# Minibinder substitutions against a hydrogenase maturation protease

The target was a hydrogenase maturation protease from Chloroflexota.

Target sequence: MSEAPDRSGRLLVLALGCTLRGDDGVGPAVLQELAAQGPLLDGVDLVDGGTPGLETALLLEGYQRAIIIDAAEMGRRPGEWARLEVDPEGSLQGRGVEDGALPQATTLHQAGLAEALVLGATLRVLPEAVTIYGVQPLECGWSAGLSGPVKAAIGEVCRAIGDEIGSAEAAGQAKLRGNHGQDSRH

Starting binder: SEEEKKRRKELLKEMREEFFEIMMGRINGLIEEAEKSENKEEIEKKIAKKLKAMDRLEELFEKEMEEVDQ

In silico complex, binder last:
Amino acid sequence: MSEAPDRSGRLLVLALGCTLRGDDGVGPAVLQELAAQGPLLDGVDLVDGGTPGLETALLLEGYQRAIIIDAAEMGRRPGEWARLEVDPEGSLQGRGVEDGALPQATTLHQAGLAEALVLGATLRVLPEAVTIYGVQPLECGWSAGLSGPVKAAIGEVCRAIGDEIGSAEAAGQAKLRGNHGQDSRH
Amino acid sequence: SEEEKKRRKELLKEMREEFFEIMMGRINGLIEEAEKSENKEEIEKKIAKKLKAMDRLEELFEKEMEEVDQ
């Protein structure tokens, strides 16, 4: 059994959800669209995680940054989405689309994800930055394919994730130029 | 401080017990499913994967417990 690949310095884009459960497949769908963008994702691992529950903490281990894509119940219109930041204790903090506040009833659709983030924080295996792109579903019943509103959201979510990936790479390059000759990372 | 170390150890022990109970519940459910399923081999692969995950989490809890005393 080989050791896990070297993840240090890399960014993870983790899609969660089941493609057989309607809009629960939005994570994999966004991931597929991102993969179609090719070499713009250098230094980025695109992973379809399925429904790992508490094991999500292990999928995150070793990465410098992680972006998670999941369906989320936010009390909004289907296809609306939000970027949620995970604090060092594993809790969600985020800004709403319009008023900058996280909706009170935000629930990540993947069972065990919220618990896995707290577990990862406690075990000190969370990446330095963890964000979640939560997409409001219309329905997640047994059905192949996404609802119209959620399908229509894929492009905008991909654009937002691409912007975040680009910003992270720019920050990393500036840091390397500013830290000539210093390498004390452990 | 000794009090911070004690609190951290208590947190780690409580979380370890809670999460391992959850994981064992999932594994037991898969075992029951495998006994009734025509897809036994596929379910047994899921069980093996979860057992490996439990082993890794155990290692991480032990590592964090030891580091509290450092």

Every structure and effect described here was computed, and none rests on a binding measurement.

## 1. Leu12 and Glu64

The first step changed binder leucine 12 to methionine and glutamate 64 to serine. Leu12, in helix 1, grazed target Thr122 and Leu123. Glu64, in helix 2, lay against target Leu123 and formed a salt bridge with Arg124.

The pair was predicted to be damaging. Met12 found no stable partner, Ser64 only brushed Thr122 and Leu123, and binder Leu11 left Thr122. Serine was probably too short to cover this patch.

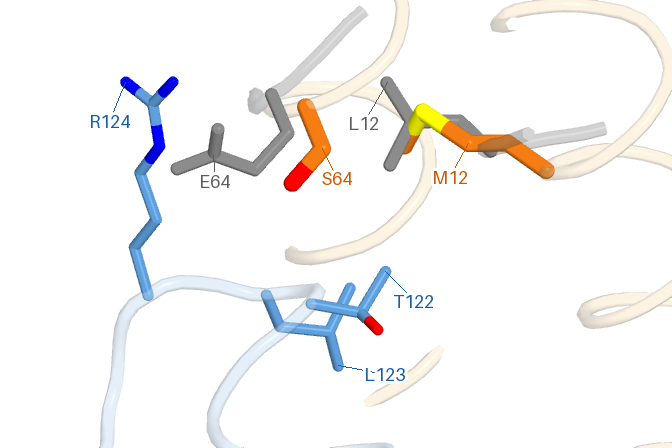
Glutamate 64 to serine and leucine 12 to methionine, with old side chains gray, new ones orange, and target Thr122, Leu123 and Arg124 blue. Each close-up shows one of several predicted models, with close polar atoms joined by dashes; a bond that most other predictions lack is treated as absent in the text.

## 2. Arg8 and Phe19

In helix 1, arginine 8 and phenylalanine 19 both went to histidine. Arg8 had hydrogen-bonded to the target's Thr122 backbone, close to the like-charged Arg124, while Phe19 touched target Leu54 and Leu119.

These substitutions were predicted to be tolerated, with little net change, and were not kept. His19 retained both leucine contacts. His8 disengaged, and binder Leu11 and Glu64 lost Thr122 and Leu123 respectively. Relief of charge repulsion may have offset those losses.

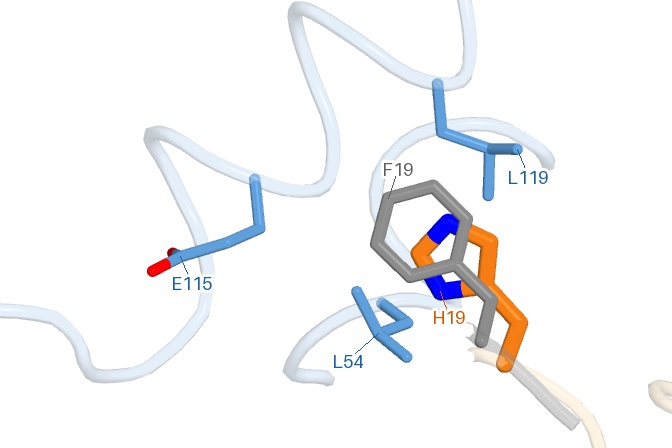
Phenylalanine 19 to histidine, with target Leu54, Glu115 and Leu119.

## 3. Arg8 and Lys49

This step took arginine 8 to leucine, at the hydrogen bond to target Thr122, and lysine 49 to arginine. Lys49, in helix 2, had only skimmed target Glu55.

The computed effect was unfavorable. Neither new residue held a contact, and binder Leu11 and Met15 lost Thr122 and Val118 respectively. Leucine's side chain cannot donate a hydrogen bond, so helix 1 may have loosened.

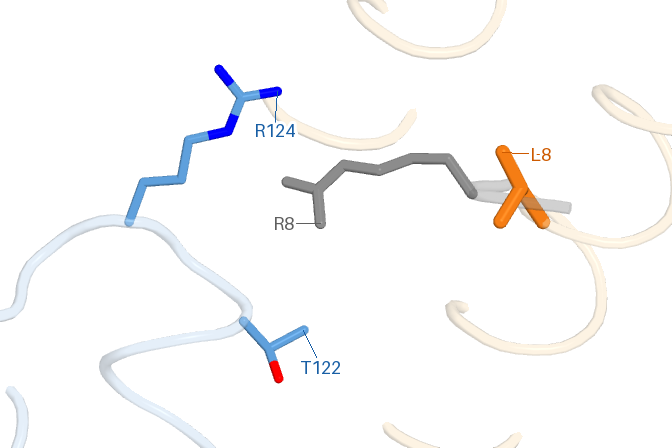
Arginine 8 to leucine, with target Thr122 and Arg124.

## 4. Lys50 and Phe61

Two helix 2 substitutions followed: lysine 50 to asparagine and phenylalanine 61 to isoleucine. Lys50 had formed a salt bridge with target Glu55, and Phe61 spanned target Leu119 and Leu123.

Together they were predicted to be severely damaging. Asn50 had no lasting contact, and Ile61 reached only Leu123. Both the missing charge pair and the reduced hydrophobic coverage could have contributed.

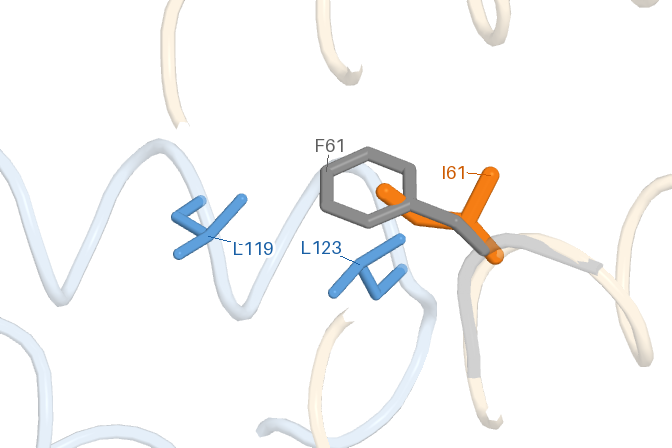
Phenylalanine 61 to isoleucine, with target Leu119 and Leu123.

## 5. Leu11 and Phe19

Helix 1 received leucine 11 to glutamate and phenylalanine 19 to methionine. Leu11 had rested on target Thr122, and Phe19 on Leu54 and Leu119.

This combination was predicted to be advantageous and became the best design so far. Glu11 still touched Thr122, while Met19 kept only Leu54. Binder Leu60 gained target Glu61, and binder Met15 lost Val118. The contacts did not clearly explain the gain, and neither substitution could be credited alone.

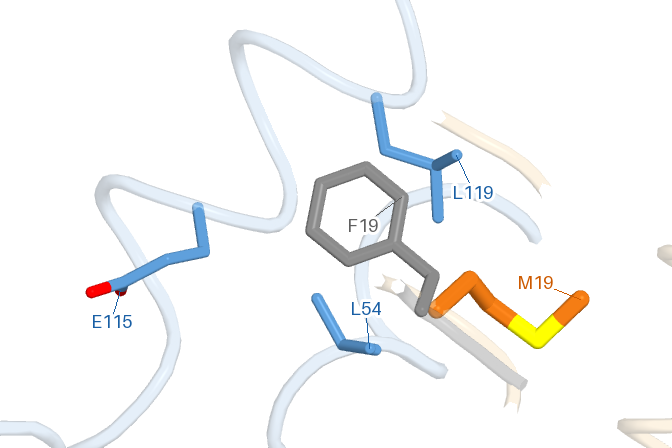
Phenylalanine 19 to methionine, with target Leu54, Glu115 and Leu119.

## 6. Arg56 and Lys63

With Glu11 and Met19 in place, arginine 56 went to threonine and lysine 63 to tyrosine, both in helix 2. Arg56 had lain along target Leu58 and paired with target Glu61. Lys63 had no regular partner.

Relative to the best design so far, the change was computed to be unfavorable. Thr56 kept Leu58, and Tyr63 engaged nothing consistently. The lost salt bridge was the likeliest cause.

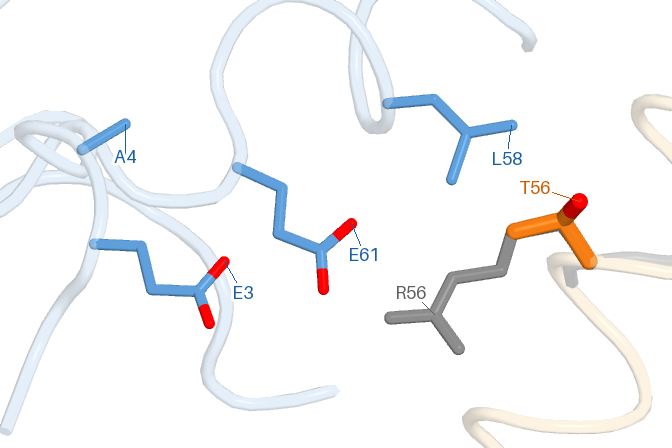
Arginine 56 to threonine, with target Glu3, Ala4, Leu58 and Glu61.

## 7. Lys50 and Arg56

Here lysine 50 to threonine accompanied arginine 56 to leucine. The old residues had formed salt bridges with target Glu55 and Glu61 respectively.

The prediction was heavily damaging. The binder could not be placed reliably, so no new contacts could be read. Removing both positive charges may have deprived helix 2 of its anchors on this acidic stretch.

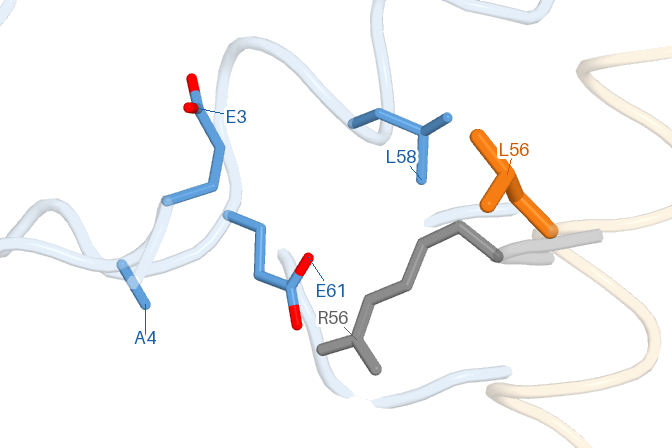
Arginine 56 to leucine, with target Glu3, Ala4, Leu58 and Glu61.

## 8. Arg8 and Arg56

The substitutions were arginine 8 to lysine, at the contact with the target's Thr122 backbone, and arginine 56 to tyrosine, beside target Leu58 and Glu61.

They were computed to be unfavorable. Lys8 made no persistent contact. Tyr56 touched both of the old partners and hydrogen-bonded to Glu61, and binder Glu67 gained a salt bridge with Arg124. However, binder Glu11 lost Thr122, and binder Leu60 lost Glu61 and Val125. The new polar contacts apparently could not replace what the arginines had supported.

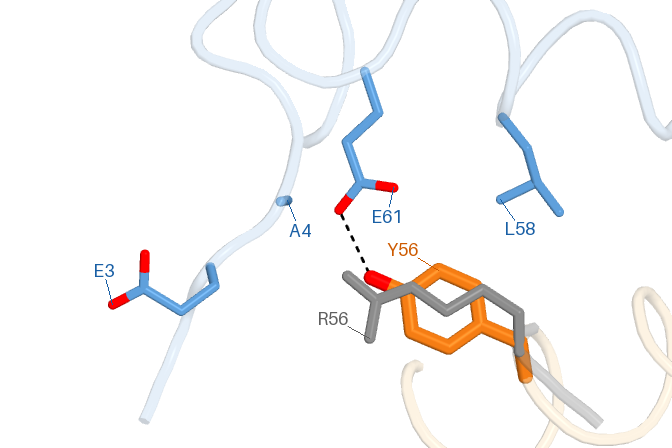
Arginine 56 to tyrosine, with target Glu3, Ala4, Leu58 and Glu61.

## 9. Ala53 and Glu59

In helix 2, alanine 53 to leucine came with glutamate 59 to arginine. Ala53 had sat against target Glu55, whereas Glu59 had no consistent contact.

This step was predicted to be strongly damaging. Leu53 touched Glu55 and Leu58, Arg59 remained unengaged, and the salt bridge from binder Lys50 to Glu55 disappeared. The larger side chain plausibly crowded Glu55 away from its partner.

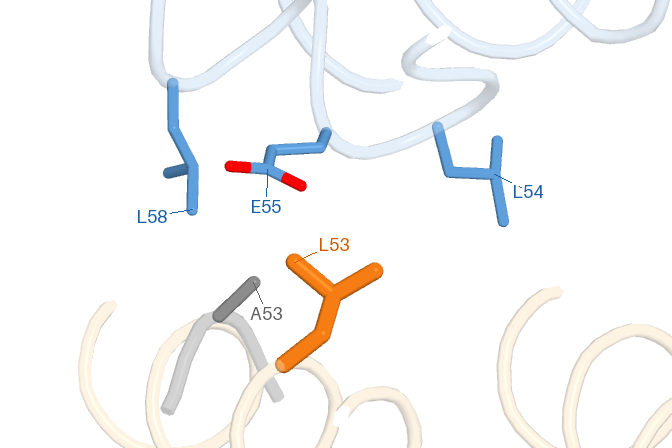
Alanine 53 to leucine, with target Leu54, Glu55 and Leu58.

## 10. Glu11 and Leu57

Next came glutamate 11 to tryptophan and leucine 57 to glutamine. Glu11 had touched target Thr122, and Leu57, in helix 2, bridged target Leu58 and Leu119.

An unfavorable effect was computed. Trp11 spread over Val118, Leu119 and Thr122, while Gln57 kept only Leu58. Helix 1 rearranged its contacts: binder Met15 and Glu18 gained Leu54 and Met19 gained Leu58, but Arg8 and Met15 left Thr122 and Met23 left Leu54. The bulky ring may have shifted the helix, and glutamine probably suited the hydrophobic patch poorly.

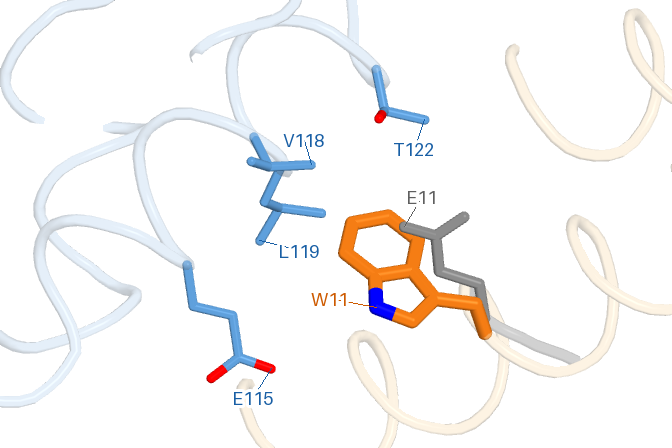
Glutamate 11 to tryptophan, with the old binder overlaid on the new pose beside target Glu115, Val118, Leu119 and Thr122.

## 11. Arg8 and Leu60

This step paired arginine 8 to glutamine with leucine 60 to lysine. Arg8 had bonded to the target's Thr122 backbone, and Leu60, in helix 2, contacted target Glu61, Leu123 and Val125.

The substitutions were predicted to be damaging. Lys60 touched Leu58, Leu123 and Val125 and formed a salt bridge with Glu61, but Gln8 and binder Glu11 both lost Thr122. That loss, or the cost of placing a charge among hydrophobic residues, may have outweighed the new bridge.

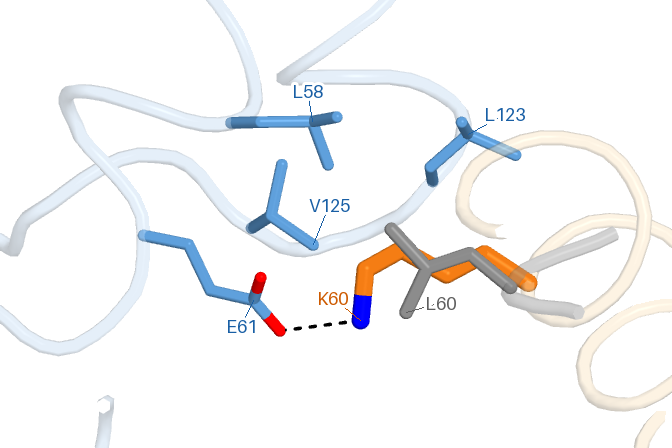
Leucine 60 to lysine, with target Leu58, Glu61, Leu123 and Val125.

## 12. Ile22 and Glu64

Isoleucine 22 went to threonine and glutamate 64 to glutamine. Ile22, in helix 1, had touched target Leu54. Glu64 lay against Leu123 and Arg124, forming a salt bridge with the latter.

The pair was computed to be favorable and was carried forward as the best design so far. Thr22 kept Leu54. Gln64 retained both neighbors and traded the salt bridge for a hydrogen bond to the Leu123 backbone. Unlike glutamate, glutamine can donate to a backbone carbonyl, and it reaches farther than serine. This may explain the gain, although Thr22 could share the credit.

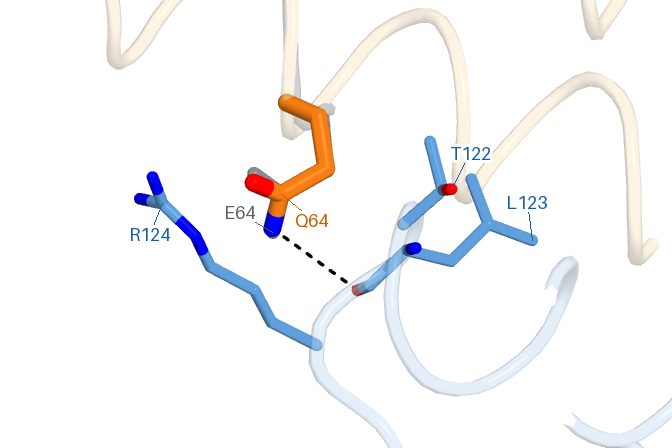
Glutamate 64 to glutamine, with target Thr122, Leu123 and Arg124.

## 13. Met23 and Ala53

The step combined methionine 23 to tryptophan with alanine 53 to glycine. In the best design so far, Met23 of helix 1 touched target Leu54 and Glu55, and Ala53 touched Glu55.

The effect was computed to be highly unfavorable. Trp23 kept both partners, but Gly53 only grazed Glu55 and Leu58, and binder Met19 lost Leu54. Tryptophan may have displaced its neighbor, while glycine removed a close-fitting methyl group and could have weakened the helix.

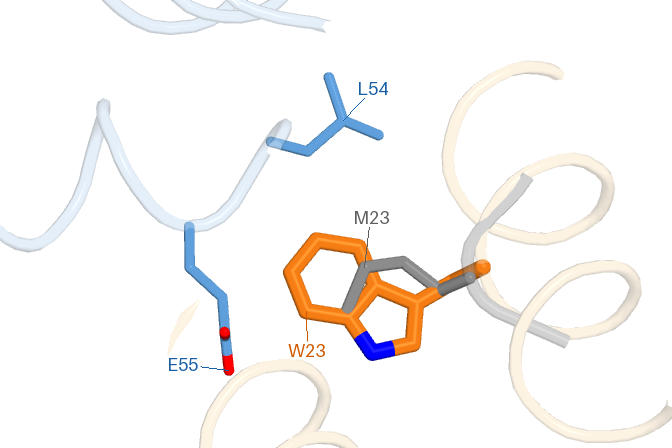
Methionine 23 to tryptophan, with target Leu54 and Glu55.

## 14. Leu60 and Phe61

Adjacent binder residues exchanged identities: leucine 60 to phenylalanine and phenylalanine 61 to leucine. Leu60 had contacted target Glu61, Leu123 and Val125, and Phe61 covered Leu119 and Leu123.

The exchange was predicted to be damaging. Phe60 added Leu58, but binder Arg56 lost its salt bridge with target Glu61. Leu61 reached only Leu123, although binder Met19 picked up Leu119. The ring seemed better placed at 61, where it spanned both leucines without disturbing the charge pair.

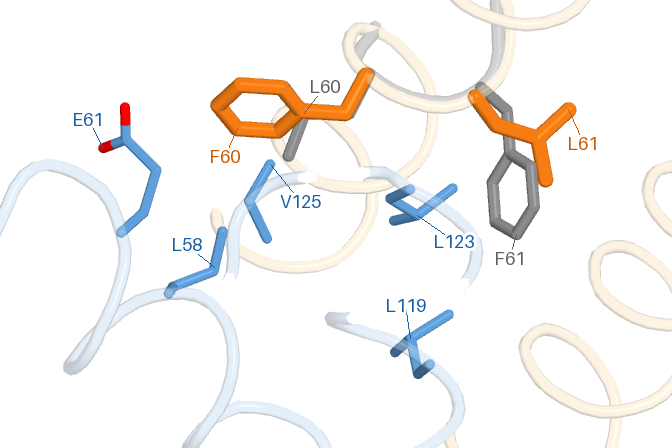
Leucine 60 to phenylalanine and phenylalanine 61 to leucine, with target Leu58, Glu61, Leu119, Leu123 and Val125.

## 15. Ala53 and Phe61

Alanine 53 to valine, against target Glu55, came with phenylalanine 61 to glutamate, over target Leu119 and Leu123.

These were computed to be very unfavorable. Val53 touched Glu55 and Leu58, while the binder's new Glu61 merely brushed Leu123. Binder Arg8 gained Arg124, but Met19 lost Leu54 and Met23 lost Glu55. A carboxylate was probably a poor match for the leucines, and valine may have been too bulky.

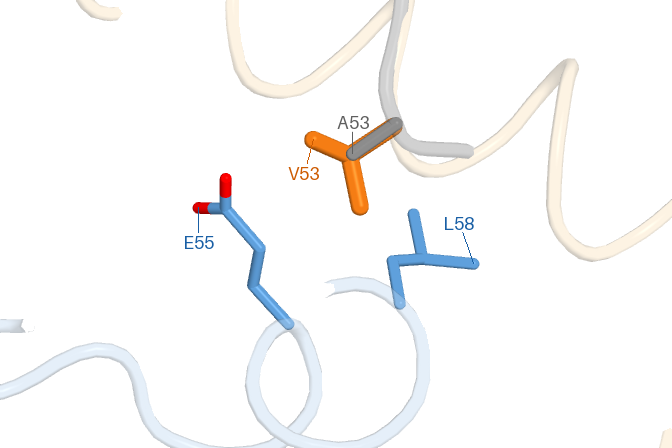
Alanine 53 to valine, with target Glu55 and Leu58.

## What the predictions favored

The best design overall came from step 12 and carried Glu11, Met19, Thr22 and Gln64. It was predicted to be far better than the start, with a confidently modelled interface.

Final binder: SEEEKKRRKEELKEMREEMFETMMGRINGLIEEAEKSENKEEIEKKIAKKLKAMDRLEELFEKQMEEVDQ

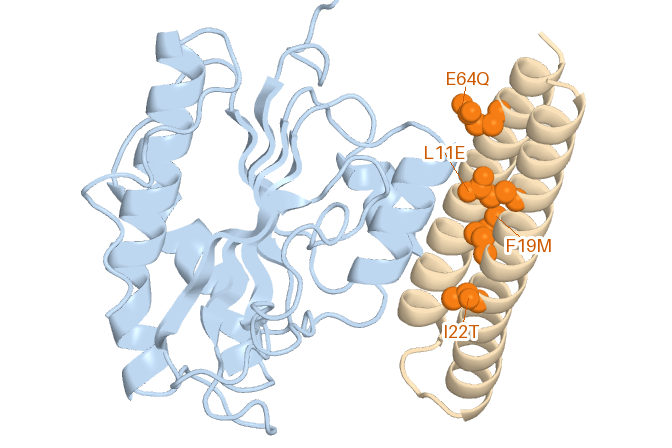
The whole final complex, with the target pale blue, the binder pale orange and side chains that differ from the start as orange spheres.

Because substitutions came in pairs, preferences at single positions remained inferences. The predictions favored hydrophobic coverage of target Leu54, Leu58, Leu119, Leu123 and Val125. Binder Leu57, Leu60 and Phe61 supplied it from helix 2, and Met15, Met19, Thr22 and Met23 from helix 1. Every replacement of Phe61 lost that position's contact with Leu119.

Around this patch, the models preferred long positive side chains at binder positions 50 and 56, facing target Glu55 and Glu61, with a small alanine at 53 between them. At the other end, Gln64 and Arg8 hydrogen-bonded to the target backbone at Leu123 and Thr122. No replacement for Arg8 kept that bond, although the pair containing histidine was tolerated.

The predictions argued against removing either positive charge on helix 2, enlarging or shrinking Ala53, putting polar side chains at 57, 60 or 61, and placing tryptophan at 11 or 23. Extra contacts from a larger side chain repeatedly came with losses at its neighbors.